Design review: an antibody Fv against a DUF4911 domain-containing protein from Bacteroidota

The most distinctive residue of this site is an aspartate in a loop of the target, late in its chain. The starting antibody meets it with a lysine's positive charge, with greasy side chains and with its own backbone. Around it lie a mostly polar loop, the edge of a strand and a few acidic residues.

Target, DUF4911 domain-containing protein: MRLIEFKAVDKYENEYLIFINPEHIESIYTVTNKSRIAISLVSGNPVEVKHTLEEVMKKLSINVESTDYKRTDKEH
Starting antibody, heavy chain (VH) then light chain (VL): VH: EVQLVESGGGLVQPGRSLTLSCGASGFIVNNNSMHWVRQAPGKGLEWVSGIKHGSNERGYADSVKGRFIISRDNAKNSLYLHMRSLTAEDTALYYCAKIFITLEVIIFSLYYWGQGTLVTVSS VL: QSVLTQPPSVSAAPGQKVAISCSGSTSTIGGRHVSWYQQFPGTAPKLLLYDNNRRPSGIPDRFSGSKSGTSATLGITGLQTGDEAVYFCSTRITPPARYLFGGGTKLTVL

This is the structural model for those sequences.
């Protein structure tokens, strides 16, 4: 079992470390009206993390250049 | 926009080989999670094979292991399914499909699908 | 037949609602998120729902989903004749990533 470390926040905004099995990730999304990323897992509530989506992609070995929109680098 | 276009289907005799192609546009095939799903006439969907994001790890349905090989060619931005030892049970419409990857959301369900290419295995 | 079990067909009148079930096991549904696909005759499947109940952009909120134990349900309200299609449930099993599909449910709107 390979676990990946993330810095997360709970519902009270307290930071904690969480170790996630990447095979348990079902989706990753930007929380509406926040700059925070949520990781949807097979069980439990989504985990909000203090990483950009790009940082999460790198931790999961998902190449940023593999996005469905080849022109994303122009929107910085 | 993302587009997937399958080709290479046709009528083939049992025991023969066939290679399907999936031409991709609107994204880079390299390190994308891409899959082949087939549908026999009047039947449901069956996942056949996939190639994982982040690596070239490949998966195959038990019904095709040892006979089918999935591959991709980054220079041609294309996915392939090399099929050998075909039988009548392989007769189906073969779809190319991929997950959804943007800077706002990643969905590991099969979001983009091509129109399919028909393979008929018959004497 | 299919690892995930769906009724072969369901029907309801326009404006009504319908539920389509999908049954499996702890390993195929209970421990996984469920996706739903819509397929019209002669076309590719379209993703309707992922993560049990999340809608991709462009899917109206009259499509909803739920999961309890080893069963999942697709709910469709305000039925329209344009909703006549085959609906498939699906789960993703890892490692390696592979997809399971239900046998499909044909929805008739009468």
């Amino acid at each position: 079992m390979r676990l990946i470390e993330f810095k997360a926040v709970d519902k009270y905004e307290n930071e904690y470390l969480i170790f996630i099995n990447p095979e348990h990730i079902e989706s990753i999304y930007t929380v509406t009206n926040k700059s925070r990323i949520a990781i949807s897992l097979v069980s439990g509530n989504p985990v909000e993390v203090k990483h950009t989506l790009e940082e999460v992609m790198k931790k999961l070995s998902i190449n940023v250049e593999s996005t469905d929109y080849k022109r994303t680098d122009k929107e910085h | 926009e993302v587009q997937l276009v399958e080709s290479g289907g046709g009528l083939v005799q049992p025991g023969r080989s066939l290679t399907l192609s999936c031409g991709a546009s609107g994204f880079i095939v390299n390190n994308n999670s891409m899959h082949w799903v087939r549908q026999a006439p009047g039947k449901g969907l069956e996942w056949v094979s996939g190639i994982k994001h982040g690596s070239n790890e490949r998966g195959y349905a038990d019904s095709v292991k040892g006979r089918f090989i999935i591959s991709r060619d980054n220079a041609k931005n294309s996915l392939y399914l090399h099929m050998r030892s075909l039988t009548a049970e392989d007769t189906a419409l073969y779809y190319c499909a991929k997950i959804f990857i943007t800077l706002e959301v990643i969905i590991f369900s099969l979001y983009y699908w091509g129109q399919g290419t028909l393979v008929t295995v018959s004497s | 037949q299919s690892v995930l079990t769906q009724p072969p067909s369901v029907s309801a009148a326009p404006g009504q609602k319908v539920a389509i079930s999908c049954s499996g096991s702890t390993s195929t549904i209970g421990g996984r998120h469920v996706s739903w696909y819509q397929q019209f005759p002669g076309t590719a499947p379209k993703l309707l729902l992922y993560d049990n109940n999340r809608r991709p952009s462009g899917i109206p909120d009259r499509f909803s989903g739920s999961k309890s134990g080893t069963s999942a349900t697709l709910g469709i309200t305000g039925l329209q004749t344009g909703d006549e299609a085959v609906y498939f449930c699906s789960t993703r099993i890892t490692p390696p990533a592979r997809y399971l599909f239900g046998g499909g449910t044909k929805l008739t709107v009468l």

Every structure and every binding outcome here is computed from predicted interfaces; none has been measured. Numbering runs sequentially along each chain and follows no antibody scheme.

That aspartate is the target's Asp68. Heavy-chain Lys98 forms a salt bridge with it, and Ile101 hydrogen-bonds to it through the backbone. The long third heavy-chain loop (CDR-H3) then runs along the target's strand, from Thr30 to Glu26. The light chain covers Glu23, Glu26 and the neighboring strand at Ser40 and Leu41. Each candidate below is built on the best design so far.

The first candidate carries two heavy-chain CDR-H3 mutations, I101L and V105I. Now, when it comes to this pair, predicted binding to the target gets better, and both mutations are carried forward. Ile101 lies against the target's Ile62 and Thr67; Leu101 keeps those contacts and the backbone bonds to Asp68, and adds Ser66. Ile105 stays against Tyr29, as Val105 did. Both swaps keep a greasy side chain, which probably suits these surfaces, but the pair cannot be separated.

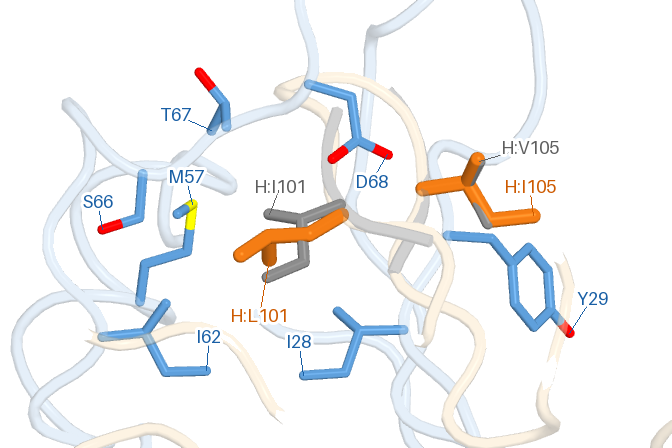
Heavy-chain I101L and V105I, old side chains gray and new ones orange, near the target's Ile62, Thr67, Asp68 and Tyr29 in blue. In every panel, a dashed line is a polar contact in that particular model; the discussion ignores those that don't recur across predictions.

The next candidate is heavy-chain S109R, near the end of CDR-H3. Its modelled outcome: it stabilizes the complex with the target, and it joins the best design so far. Ser109 makes no lasting contact with the target, whereas Arg109 forms a salt bridge with Glu26 on the strand. Opposite charges meeting there are the likely reason. Neighboring Phe108 also shifts, gaining a backbone bond to Glu26 and contact with Ile28 while leaving Ser27.

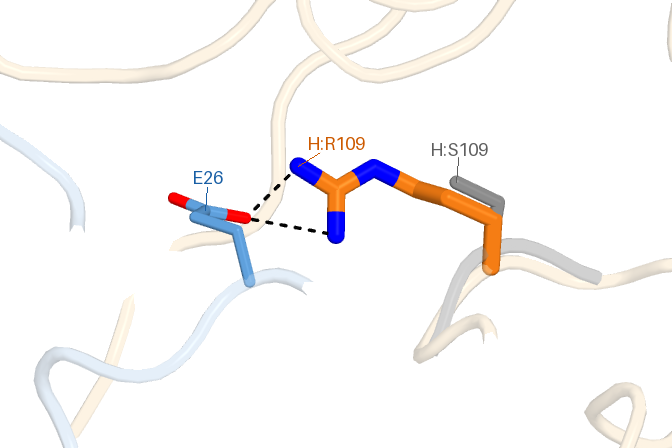
Heavy-chain S109R beside the target's Glu26.

Light-chain T28N follows, in the first light-chain loop (CDR-L1). According to the prediction, the T28N variant binds the target better than the running best, and it is kept. Neither Thr28 nor Asn28 makes a lasting contact with the target, so any benefit is indirect. Nearby, light-chain Arg32 now hydrogen-bonds to the backbone of Glu23 and rests on Val42, and the backbone of His33 bonds to Glu26. In exchange, heavy-chain Phe108 loses its contacts with Glu26, and light-chain Asp51 its bond to Ser40. The contacts do not show why the mutation itself helps.

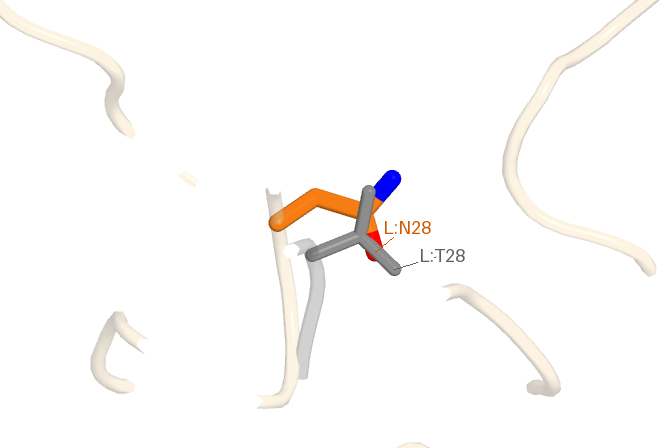
Light-chain T28N, with no target residue close enough to be drawn.

Two mutations in the first heavy-chain loop (CDR-H1) come next, G26A and F27L. Carrying both, the binder is, in relation to the running best, impaired in predicted binding, so neither is kept. Gly26 shares a backbone bond with the target's Tyr69, and Ala26 loses it. Phe27 brushes Ser66, Thr67 and Asp68; the smaller Leu27 reaches only Ser66. The backbone bond from Asn30 to Ser66 goes too. Fewer hydrogen bonds may account for the decline, though the two mutations' shares are unknown.

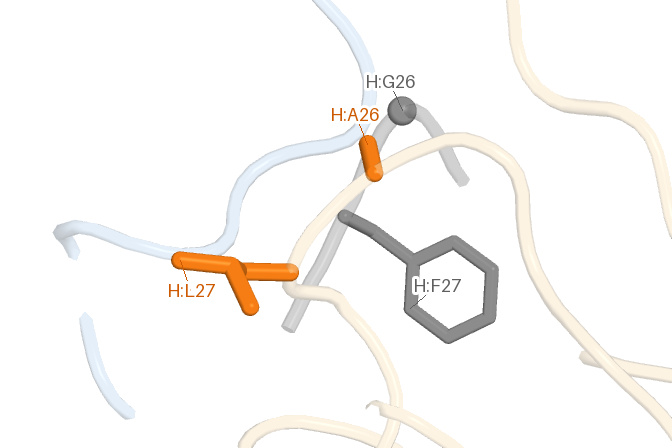
Heavy-chain G26A and F27L, with the old binder laid onto the new pose and no target residue close enough to be drawn.

The light chain then takes H33Y in CDR-L1 and T94V in CDR-L3. Per the model, binding after this pair, relative to the running best, moves sharply downward, and both are dropped. Tyr33 still touches Glu26 and Val42 and still bonds to the backbone of Leu41, but the His33 backbone bond to Glu26 is gone. Thr94 hydrogen-bonds to Glu23, both to its backbone and to its side chain; Val94 only rests against it. Valine's side chain cannot hydrogen-bond, which probably contributes, but the pair hides how much each change costs.

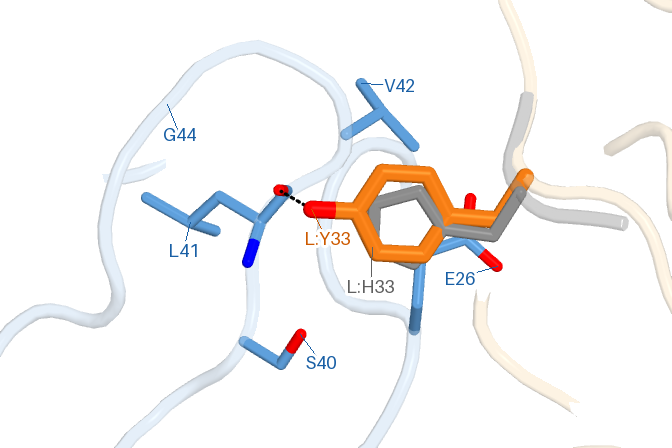
Light-chain H33Y near the target's Glu26, Leu41 and Val42.

Another candidate joins heavy-chain R109Y with light-chain G31L. Now, when it comes to this combination, predicted binding gets worse, and the best design so far stands. Arg109 has a salt bridge with the target's Glu26; Tyr109 has only a hydrogen bond there. Residue 31 grazes Val42 either as glycine or as leucine. Light-chain Arg32 picks up a salt bridge with Glu26, yet the candidate still falls behind. Losing the positive charge at 109 is a plausible cause, not an isolated one.

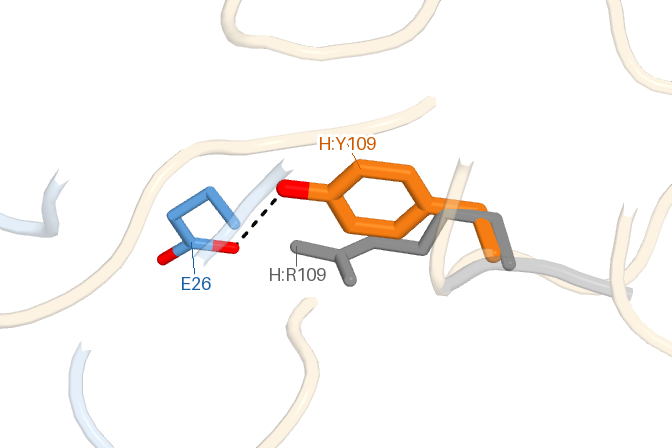
Heavy-chain R109Y beside the target's Glu26.

Heavy-chain R58K sits in the second heavy-chain loop (CDR-H2). Predicted outcome of R58K: it leaves the complex with the target about unchanged, and it is not carried forward. Neither Arg58 nor Lys58 makes a lasting contact with the target, and the positive charge is the same. With nothing altered at the interface, a flat result is what one would expect.

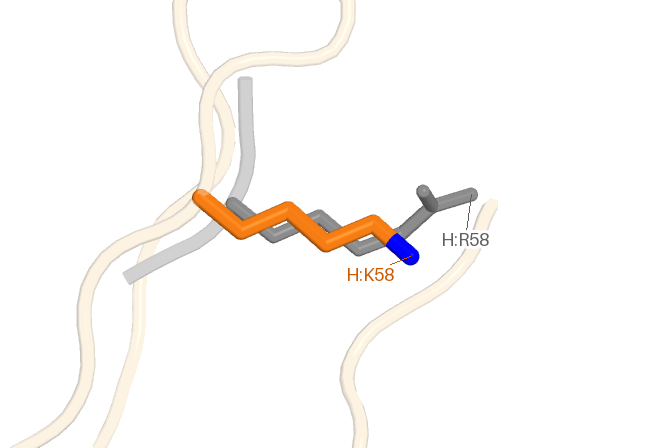
Heavy-chain R58K, with no target residue close enough to be drawn.

Heavy-chain I99L lies in CDR-H3, next to Lys98. According to the prediction, the I99L variant binds the target worse than the running best, and Ile99 stays. Both side chains only graze Asp68, so the direct contact explains little. The changes lie elsewhere: Lys52 loses its salt bridge with Glu23, Asn30 its backbone bond to Ser66, and Leu101 its contact with Ile62. Those losses may matter more than the new contacts made by Asn31 and Phe108.

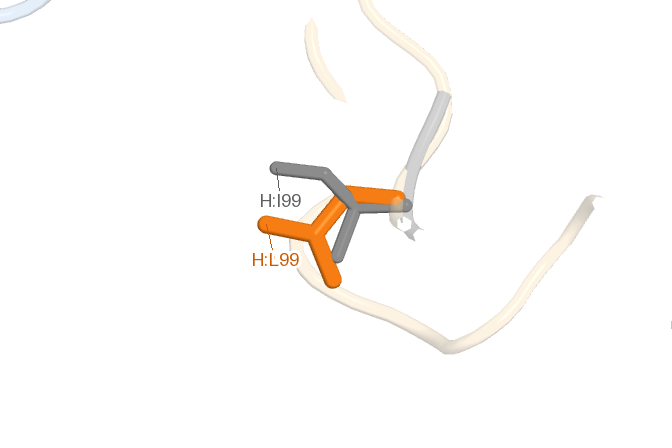
Heavy-chain I99L, with no target residue close enough to be drawn.

The next candidate pairs heavy-chain L101R with light-chain T94Y. Carrying both, the binder is, in relation to the running best, badly impaired in predicted binding, and neither mutation is kept. Leu101 lies against Ile62, Ser66 and Thr67 and bonds to Asp68 through its backbone. Arg101 gives all of that up for one hydrogen bond to the backbone of Asn63. Tyr94 still touches Glu23 but loses both hydrogen bonds to it. A charged side chain probably fits poorly where a greasy one was buried, but the light-chain change clouds the verdict.

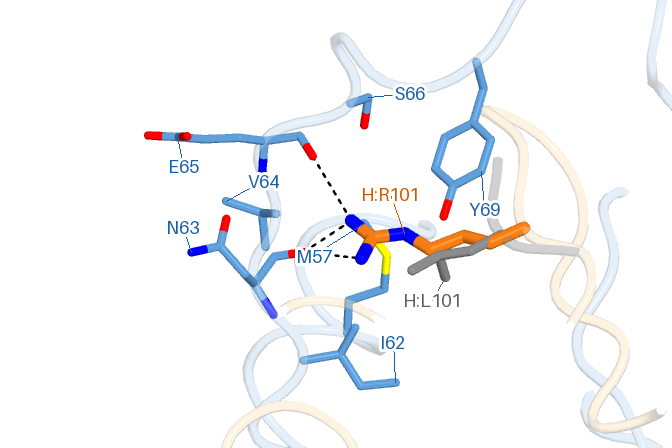
Heavy-chain L101R near the target's Ile62, Asn63 and Ser66.

Heavy-chain K98R tests the partner of Asp68. Per the model, binding after K98R, relative to the running best, moves downward, and Lys98 is retained. Arg98 keeps the salt bridge, so charge alone does not explain the result. Around it, Asn30 and Asn32 lose their hydrogen bonds to Ser66, and Ile28 leaves Glu65, while Tyr112 gains a bond to Asp68. The bulkier arginine may disturb its surroundings.

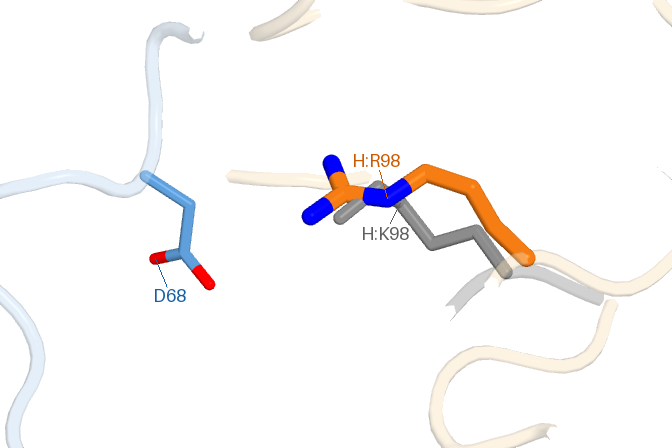
Heavy-chain K98R beside the target's Asp68.

Two more CDR-H3 mutations arrive together on the heavy chain, T102N and I106T. Now, when it comes to this pair, predicted binding gets far worse, and both are dropped. Thr102 grazes Leu53, Thr67 and Asp68; Asn102 reaches only Leu53. Ile106 sits against the target's Ile28 and Met57, while Thr106 keeps the backbone bond to Ile28 but loses that greasy contact. Leu103 also comes away from Thr67. Putting a polar side chain against Ile28 and Met57 is a likely part of the cost.

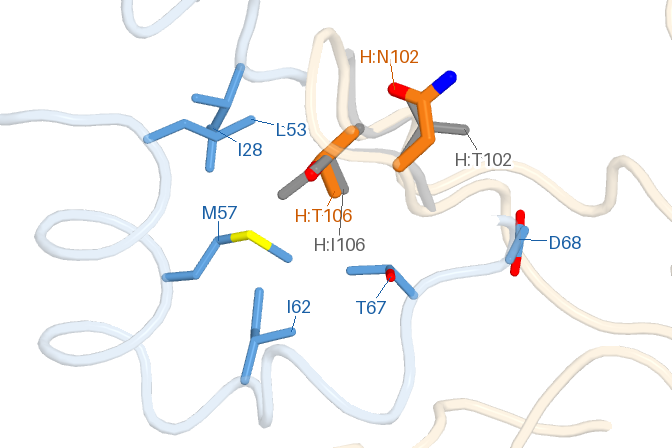
Heavy-chain T102N and I106T near the target's Ile28, Leu53, Met57 and Asp68.

Heavy-chain F100L is a single change in the middle of CDR-H3. Its modelled outcome: it stabilizes the complex with the target, and Leu100 joins the best design so far. Phe100 and Leu100 both touch Asp68 only lightly. Nearby, Thr102 now settles against Asp68 and light-chain Asp51 regains its bond to Ser40, while Phe108 leaves Ile62. The smaller side chain may let the loop settle better, but the contacts give only a hint of this.

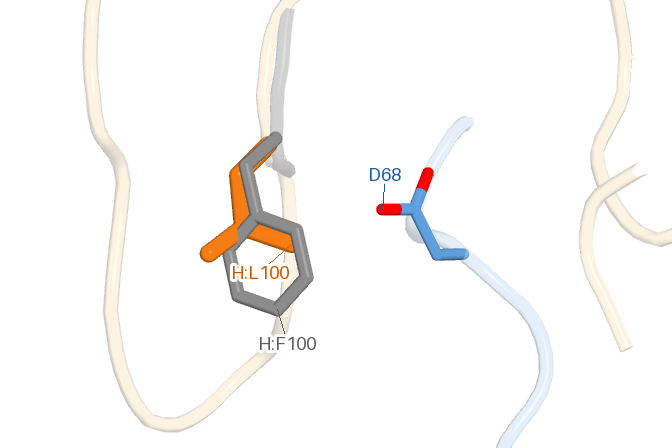
Heavy-chain F100L beside the target's Asp68.

The same position then takes heavy-chain L100D. According to the prediction, the L100D variant binds the target far worse than the running best, and Leu100 stays. Leu100 is neutral beside Asp68, whereas Asp100 brings a second negative charge close to it. No other contact changes, so repulsion between like charges is the natural inference.

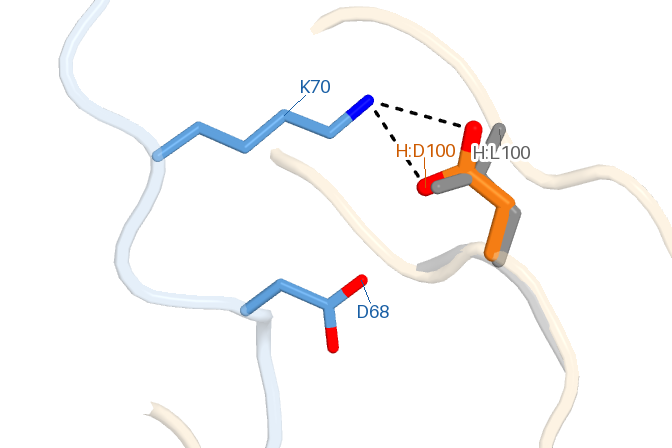
Heavy-chain L100D near the target's Asp68 and Lys70.

Heavy-chain G26S returns to CDR-H1. Carrying G26S, the binder is, in relation to the running best, about unchanged in predicted binding, and Gly26 is kept. Ser26 holds the backbone bond to Tyr69 and also touches its side chain. The small extra contact seems to add little.

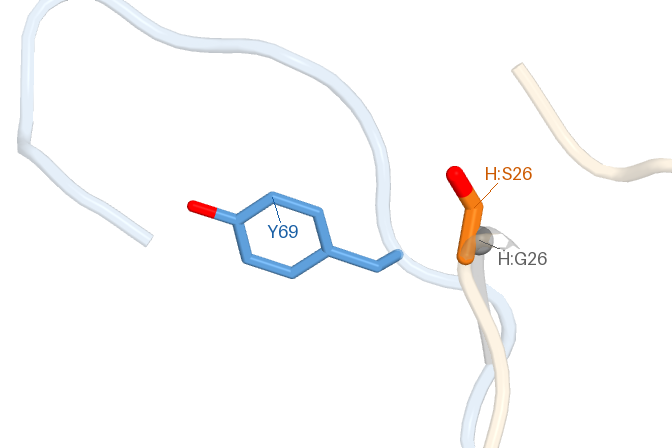
Heavy-chain G26S beside the target's Tyr69.

The heavy chain next takes F27I and L100T together. Per the model, binding after this pair, relative to the running best, moves downward, and both are set aside. Ile27 now sits against Asp68, where Phe27 only brushed it, and Thr100 still grazes the same residue. Tyr112 gains contacts with Asp68, but Leu101 loses Thr67. The interface gains about as much as it loses, so the contacts do not clearly explain the decline.

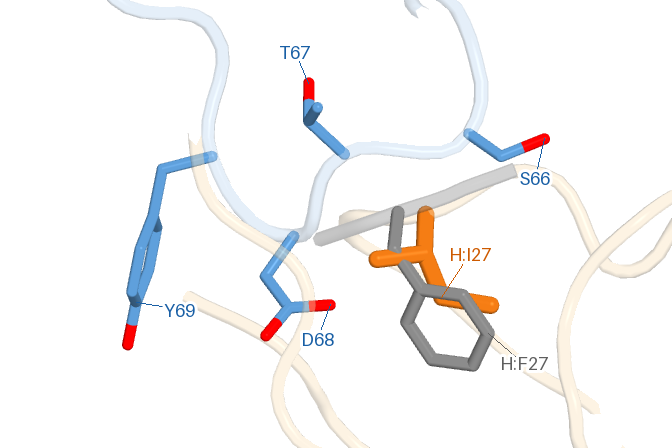
Heavy-chain F27I near the target's Ser66, Thr67 and Asp68.

The last candidate is heavy-chain E104V in CDR-H3. Now, when it comes to E104V, predicted binding stays about where it was, and Glu104 remains. Residue 104 bonds to the target's Thr30 through its backbone, and Val104 keeps those bonds. The side chain therefore seems to matter little here.

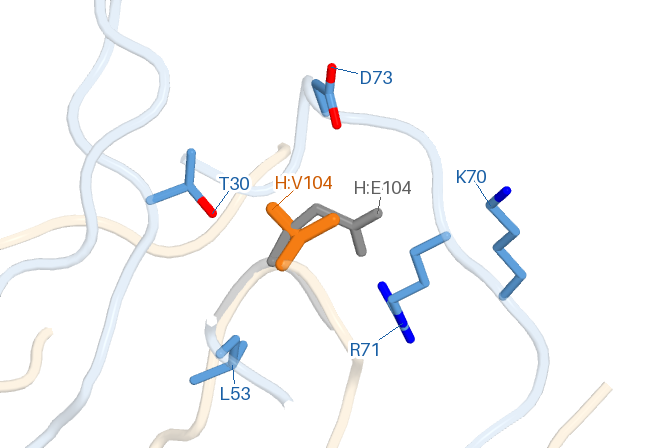
Heavy-chain E104V near the target's Thr30.

The best design overall carries heavy-chain F100L, I101L, V105I and S109R with light-chain T28N. It is predicted to bind far better than the starting antibody, and its modelled interface is confident, though real binding remains unknown.
Final antibody, heavy chain then light chain: VH: EVQLVESGGGLVQPGRSLTLSCGASGFIVNNNSMHWVRQAPGKGLEWVSGIKHGSNERGYADSVKGRFIISRDNAKNSLYLHMRSLTAEDTALYYCAKILLTLEIIIFRLYYWGQGTLVTVSS VL: QSVLTQPPSVSAAPGQKVAISCSGSTSNIGGRHVSWYQQFPGTAPKLLLYDNNRRPSGIPDRFSGSKSGTSATLGITGLQTGDEAVYFCSTRITPPARYLFGGGTKLTVL

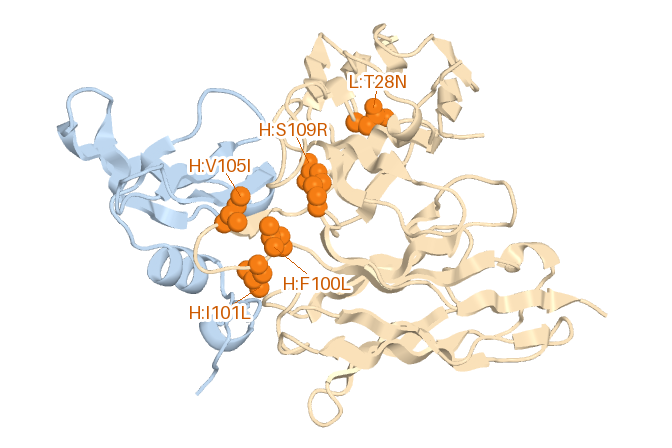
The whole final complex, target pale blue and binder pale orange, with the side chains that differ from the start as orange spheres.

What the predictions favor for this target is a CDR-H3 that follows the strand with its backbone and places each side chain by its neighborhood. Near Asp68, they favor lysine at heavy-chain 98 over arginine, and leucine at 100 over phenylalanine. An acid at 100 is the clearest thing to avoid. At 101 and 106, greasy side chains suit Ile62 and Thr67, and Ile28 and Met57; the polar or charged replacements came with far worse predictions, though always beside a second mutation. Isoleucine at 105 suits Tyr29, with the same doubt about its separate share.

At 109, arginine is favored for its charge opposite Glu26. On the light chain, His33 and Thr94 appear worth keeping for their hydrogen bonds to Glu26, Leu41 and Glu23, although neither was tested alone. Asparagine at light-chain 28 is favored without a clear contact to explain it, and heavy-chain Ile99 is better left as it is.

Heavy-chain 26 accepts serine, which keeps the backbone bond to Tyr69, and Phe27 is best left in place until its replacements are tried singly. Positions 58 and 104 tolerated the one change tried at each, so they offer room to adjust other properties at little predicted cost.